Side-chain edits in a minibinder directed at a Clostridium BRO family protein

The target is a BRO family protein from Clostridium, possibly a single domain of it. Its sequence is MKNNLLTKMTEFEGQKVEIIIEENVLFELYSTGMALGYIKKNNIGKIYPQKDRIDKIIKNAEITPCVHGVHTYLTEDMLYDFMLESRTEKCKKFIN

The starting design is a helical minibinder of 91 residues: SSKEVFKNLVDQLEAIVDDDSIDDEEFARRIYRFITDAARFLKKNSKKFPLKYRVILGFFMLHVFGAFLKDPYDRKAFRKIVDKYQEIAKQ

The site combines target strands bearing Phe12, Ile19, Val25 and Phe27 with helices bearing Leu36, Glu76, Tyr80, Met83, Arg87 and Phe94. All structures are computed, and every effect on binding is a prediction from the modelled interface, not a measurement. Each candidate is built on and compared with the best design so far, called the template. Edited residues always belong to the binder, and the residues they contact belong to the target.

The first candidate changes Arg29 to Gln in helix 2, and Val55 to Thr and Leu57 to Ile in helix 3. Arg29 rests on target Phe94, Val55 rests on Val25, and Leu57 grazes Tyr80. It is predicted to bind worse. Gln29 and Thr55 hardly reach their partners and Ile57 adds nothing, so lost packing is a plausible cause.

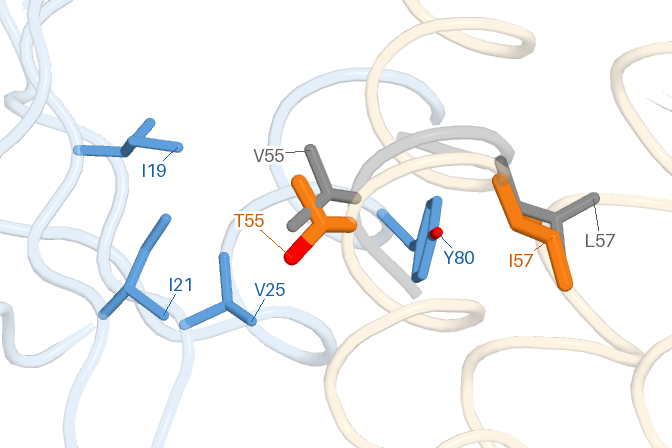
Val55 to Thr and Leu57 to Ile near target Ile19, Val25 and Tyr80, with old side chains gray, new ones orange and target residues blue. Dashes in these pictures mark polar contacts in a single prediction; the description keeps to bonds found in a majority of the models.

The next edits are Tyr32 to Phe and Leu62 to Tyr. Tyr32, in helix 2, hydrogen-bonds to target Arg87 and packs against it, Phe94 and Ile95; Leu62, in helix 3, touches Phe12, Leu36 and Met83. Predicted binding is worse. Phe32 keeps the packing but lacks the hydroxyl that bonded to Arg87. Tyr62 hydrogen-bonds to target Thr32 but leaves Phe12 and Leu36. Either edit could be responsible.

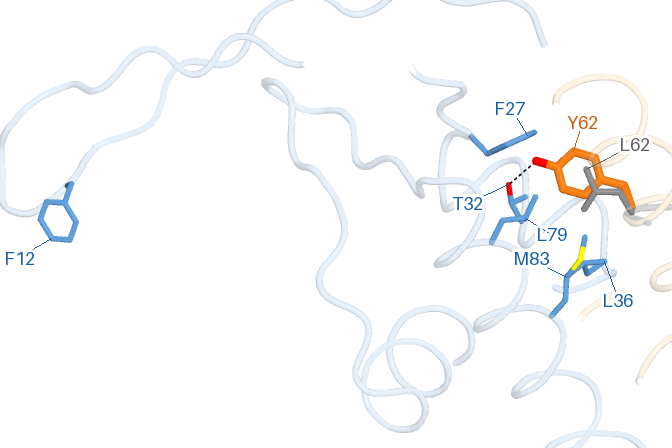
Leu62 to Tyr among target Phe27, Thr32, Leu36 and Met83.

Another candidate enlarges two helix 3 residues, Met61 to Phe and Leu69 to Trp. Met61 lies against target Tyr80 and Met83, and Leu69 against Leu36, Ser86 and Lys90. This design is predicted to bind far worse. No reliable bound arrangement emerges, so crowding by one or both rings is only a guess.

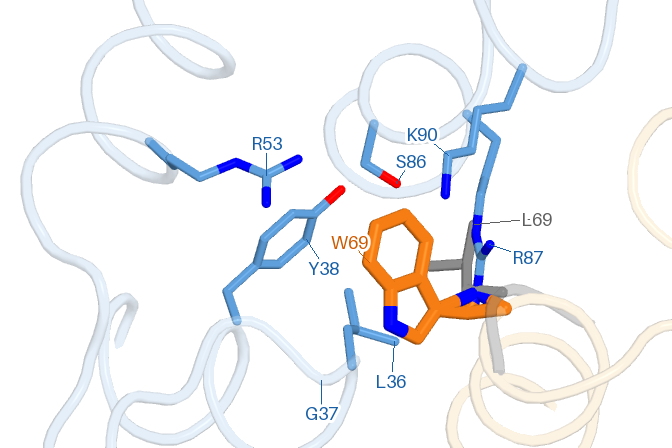
Leu69 to Trp near target Leu36, Ser86 and Lys90.

Tyr32 to Asp replaces the ring beside target Arg87, while Ile81 to Val shortens a helix 4 residue with no lasting target contact. The pair is predicted to bind better and becomes the template. Asp32 gives up the aromatic packing but forms a salt bridge with Arg87, and an unfavorable approach of binder Arg40 to that arginine disappears. Val81 still makes no steady contact, so charge complementarity is the likelier explanation.

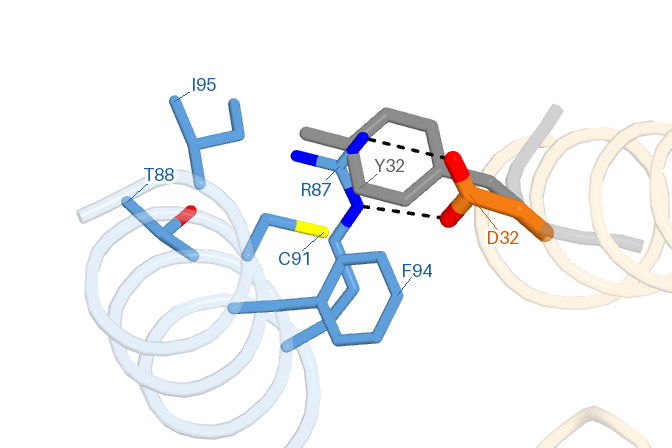
Tyr32 to Asp beside target Arg87, Phe94 and Ile95.

Asp32 to Gln neutralizes the partner of target Arg87, and His63 to Lys alters a helix 3 residue lying on Phe12. The prediction is for much worse binding. Gln32 packs on Phe94 without a salt bridge, and Lys63 still touches Phe12. Losing the ion pair probably hurts, as may placing a flexible, charged chain where a ring was.

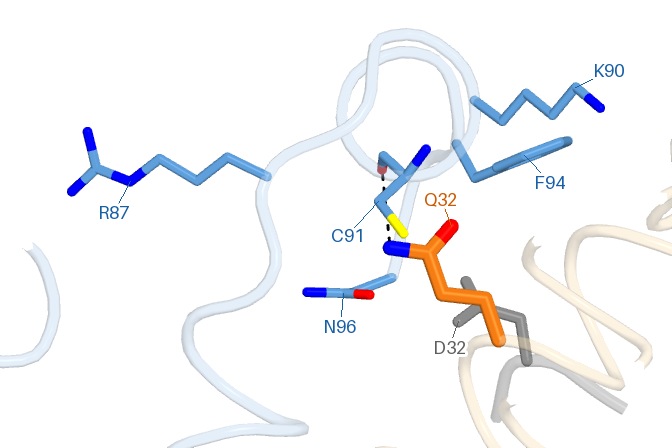
Asp32 to Gln near target Arg87 and Phe94.

Ile35 to Val and Ser46 to Met in helix 2 are combined with Leu62 to Phe. Ile35 brushes target Arg87, Ser46 hydrogen-bonds to Glu76, and Leu62 in this template contacts Leu36, Leu79 and Met83. The candidate is predicted to bind far worse. Val35 loses contact, Met46 puts a nonpolar chain against acidic Glu76 and Asp77, and Phe62 reaches additionally to Phe27 and Thr32. As with Tyr62, the ring may fit poorly despite touching more, though the lost hydrogen bond could also matter.

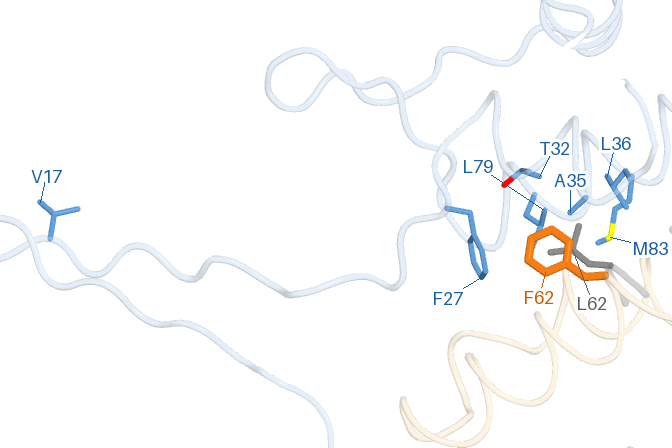
Leu62 to Phe among target Phe27, Thr32, Leu36 and Met83.

Thr36 to Ile changes a helix 2 residue that skims target Leu84 and Arg87, and His63 to Gln removes the ring on Phe12. Binding is predicted to be worse. Ile36 packs on Arg87 and Gln63 stays on Phe12, while binder Phe65 and Leu69 shift as they did in the Lys63 candidate. That recurrence hints that position 63 helps seat helix 3.

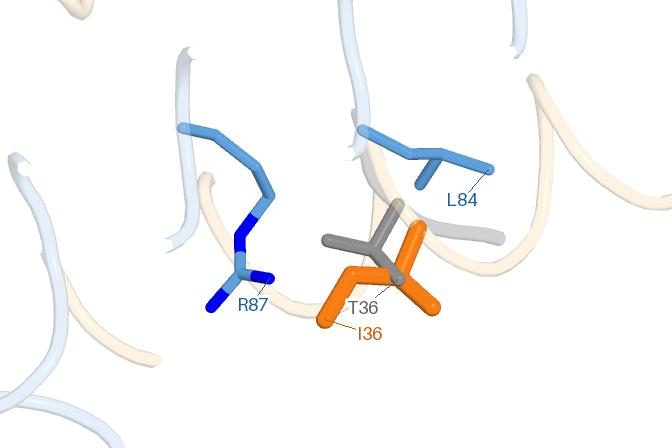
Thr36 to Ile beside target Leu84 and Arg87.

His63 to Phe again varies the contact with target Phe12, alongside Lys76 to Glu at a helix 4 position clear of the target. This candidate is predicted to bind better, and both edits are carried forward. Phe63 covers Thr10 as well as Phe12, and binder Val55 and Leu62 gain packing, while the new glutamate makes no steady contact. A nonpolar ring probably suits this strand surface better than histidine.

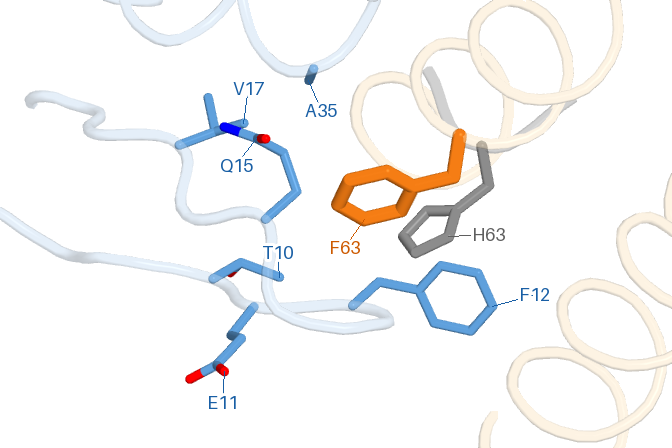
His63 to Phe near target Thr10 and Phe12.

Ser46 to Asn alters the hydrogen bond donor to target Glu76, and Leu51 to Ser shrinks a helix 3 residue resting on Ile21 and Val25. Predicted binding is about the same, and the template stands. Asn46 preserves the bond. Ser51 makes only glancing contact, but binder Val55 now reaches Ile21 and may compensate.

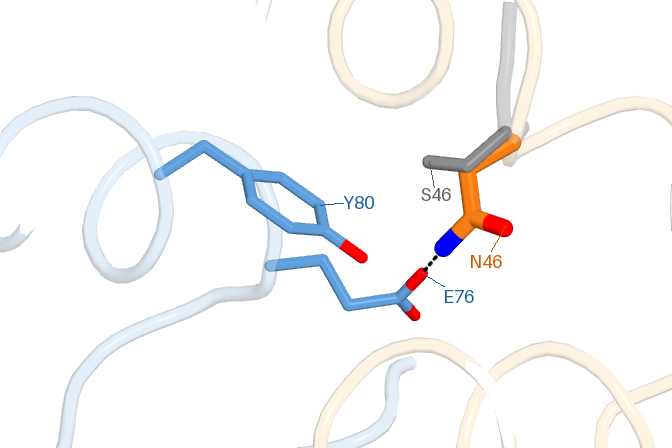
Ser46 to Asn near target Glu76 and Tyr80.

Gly58 to Asn, Phe63 to Tyr and Val81 to Ile follow. Gly58, in helix 3, barely reaches target Phe27, Leu79 and Tyr80; Phe63 covers Thr10 and Phe12; and Val81 now touches Phe12. The candidate is predicted to bind about as well as the template and is not kept. Asn58 packs on Phe27 and hydrogen-bonds to Glu76 and Tyr80, whereas Tyr63 and Ile81 lose steady contact. Gains and losses may cancel.

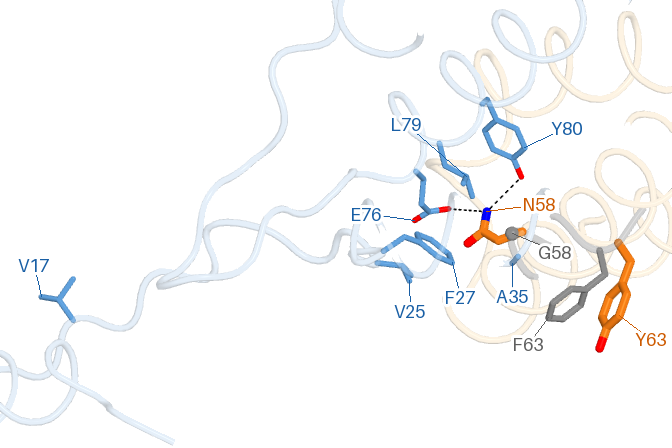
Gly58 to Asn and Phe63 to Tyr near target Val17, Phe27, Glu76 and Tyr80.

Thr36 to Ile returns at the margin of target Leu84 and Arg87, with Phe63 to Gln over Thr10 and Phe12. The result is predicted to bind far worse. Ile36 again meets Arg87, while Gln63 retains only Phe12. The same two residues cost less against the His63 template, which supports the value of Phe63 without clearing Ile36.

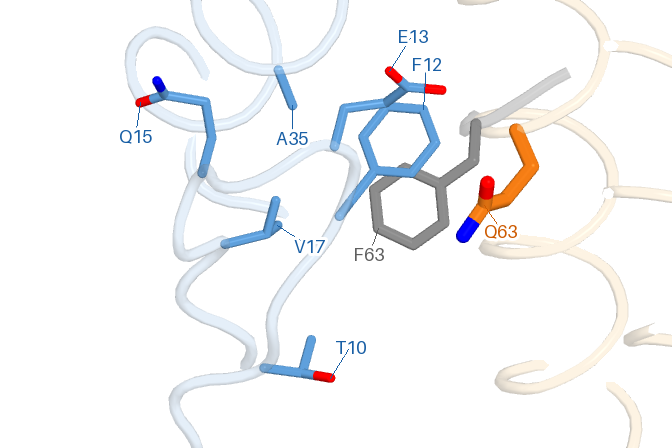
Phe63 to Gln near target Thr10 and Phe12.

Val55 to Ile, Gly58 to Lys and Phe68 to Asn all fall in helix 3. Val55 touches target Ile19 and Val25, Gly58 sits over Phe27, and Phe68 grazes Arg87 and Lys90. Much worse binding is predicted. Lys58 forms a salt bridge with Glu76 and Asn68 a backbone hydrogen bond with Lys90, but Ile55 loses Ile19 and binder Ser46 releases Glu76. The long lysine may crowd this space, though its effect is not isolated.

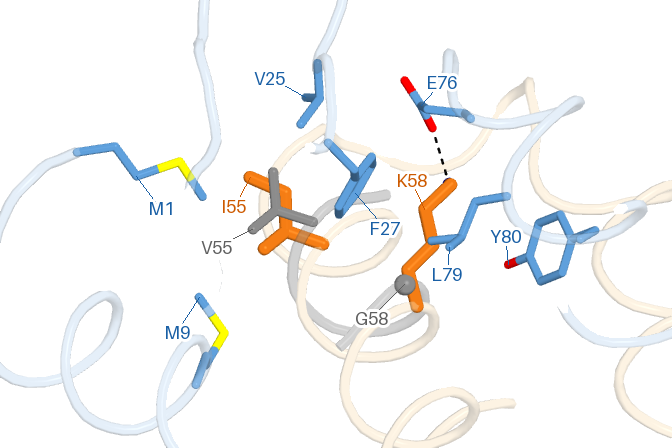
Gly58 to Lys and Val55 to Ile near target Val25, Phe27 and Glu76.

Gly58 to Ala adds a methyl group near target Phe27. It accompanies Leu62 to Asn, where leucine now contacts Val17, Thr32, Ala35, Leu36 and Met83. This candidate is predicted to bind worse. Ala58 packs on Phe27, but Asn62 keeps only Met83. A short polar amide probably fills this largely hydrophobic pocket poorly.

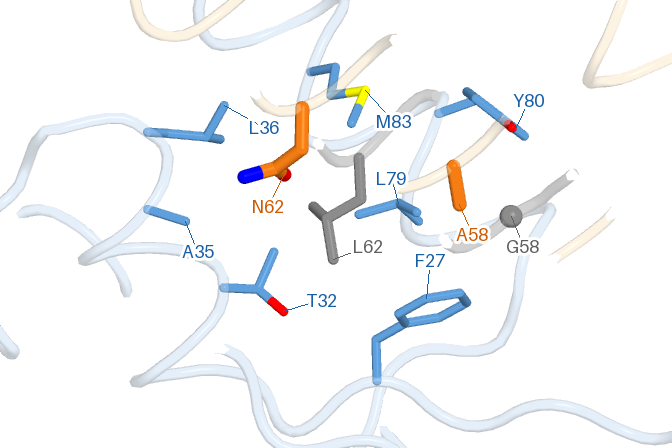
Leu62 to Asn and Gly58 to Ala among target Phe27, Leu36 and Met83.

Leu51 to Met and Leu69 to Phe sit at opposite ends of helix 3. Leu51 touches target Ile21 and Val25; Leu69 touches Leu36, Ser86 and Lys90, with a backbone hydrogen bond to the last. Predicted binding is essentially unchanged, so neither edit is kept. Met51 adds Asn24, and Phe69 adds Arg87 but loses the hydrogen bond. Both preserve the existing packing, which may explain the tolerance.

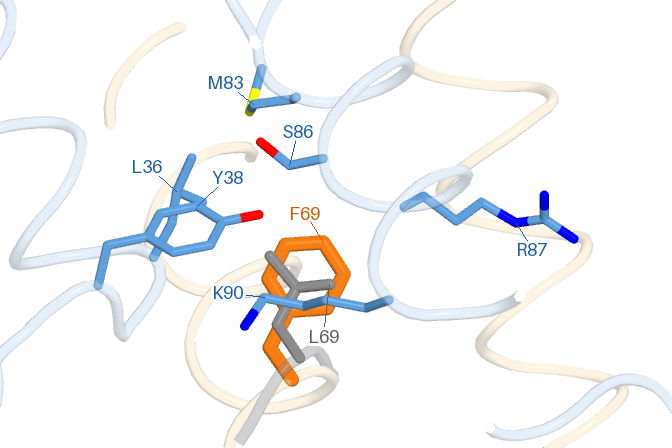
Leu69 to Phe among target Leu36, Ser86, Arg87 and Lys90.

Gly58 to Ala recurs, with Asp20 to Lys and Lys80 to Pro. Gly58 has only glancing contacts, Asp20 lies in a loop with no steady contact, and Lys80, in helix 4, forms a salt bridge with target Glu13. The candidate is predicted to bind better and becomes the template. Ala58 packs on Phe27, Pro80 trades the salt bridge for packing on Phe12, and Lys20 remains clear. Either new nonpolar contact could help, and the result points to Asn62 as the liability in the earlier Ala58 candidate.

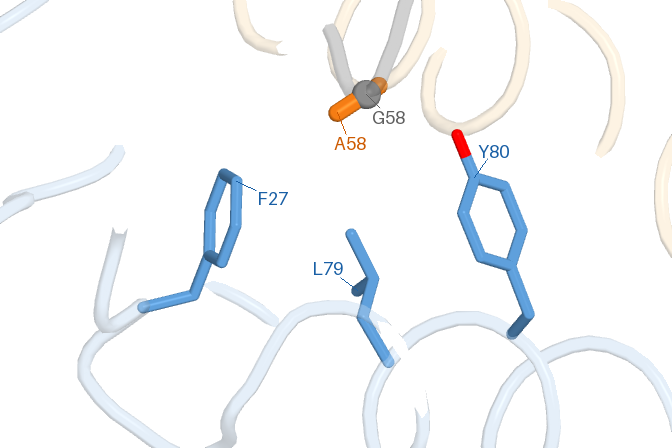
Gly58 to Ala near target Phe27, Leu79 and Tyr80.

Arg54 to Lys changes a helix 3 residue that pairs with target Glu76 and hydrogen-bonds to Asn24, and Tyr73 to His changes a loop residue brushing Phe94. No clear change in binding is predicted, and the template stays. Lys54 loses Asn24 but keeps the salt bridge, probably the more important contact. His73 has no steady partner.

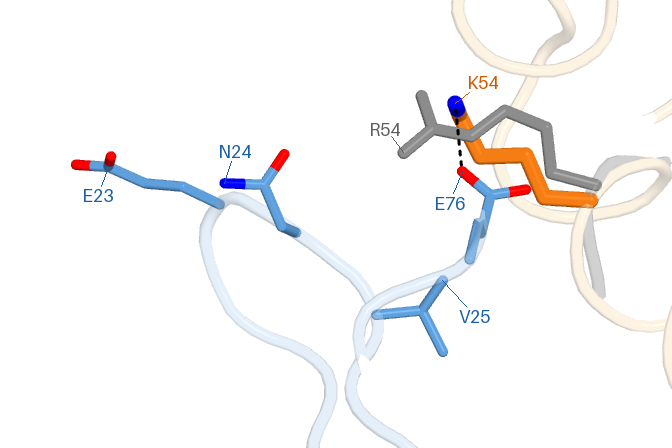
Arg54 to Lys near target Asn24, Val25 and Glu76.

Leu51 to Gln and Phe59 to Gln place amides in helix 3, where Leu51 touches target Ile21 and Val25 and Phe59 spans Thr10, Val17, Ile19 and Phe27. The pair is predicted to bind about equally well and is not adopted. Gln51 keeps its packing and hydrogen-bonds to the Glu22 backbone. Gln59 leaves Val17 and Phe27 but hydrogen-bonds to Thr10. The new bonds may offset the lost packing.

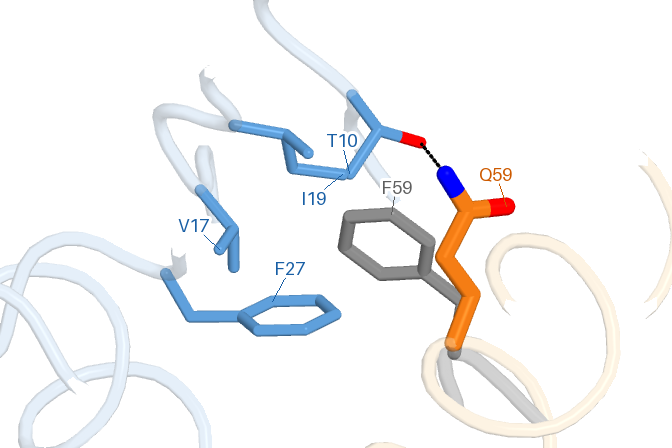
Phe59 to Gln over target Thr10, Val17, Ile19 and Phe27.

The best design overall carries Asp20 to Lys, Tyr32 to Asp, Gly58 to Ala, His63 to Phe, Lys76 to Glu, Lys80 to Pro and Ile81 to Val. It has a confidently modelled interface and is predicted to bind far better than the start. Its sequence is SSKEVFKNLVDQLEAIVDDKSIDDEEFARRIDRFITDAARFLKKNSKKFPLKYRVILAFFMLFVFGAFLKDPYDREAFRPVVDKYQEIAKQ

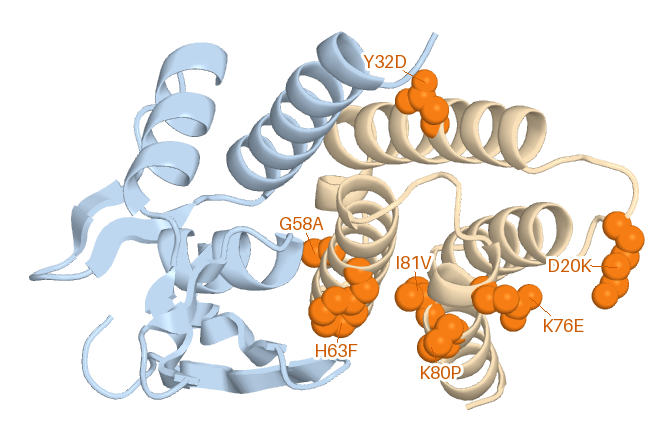
The whole final complex, with the target pale blue, the binder pale orange and side chains that differ from the start as orange spheres.

Although no edit was tested alone, the predictions favor a nonpolar helix 3 face flanked by complementary charges. On the binder, that means a small residue such as Ala58 over target Phe27, Leu62 in the pocket formed by Leu36 and Met83, and Phe63 and Pro80 against Phe12. Binder Met61 and Phe65 cover target Met83, and Leu or Phe suits position 69. An acidic residue at binder position 32 complements target Arg87, while basic residues at 43, 47 and 54 meet Asp81, Asp77 and Glu76. Binder position 51 is permissive, and 59 tolerates Gln. The predictions argue against aromatic or short polar residues at 62, Lys or Gln at 63, Lys at 58, losing the charge at 32, and enlarging 61 and 69 together.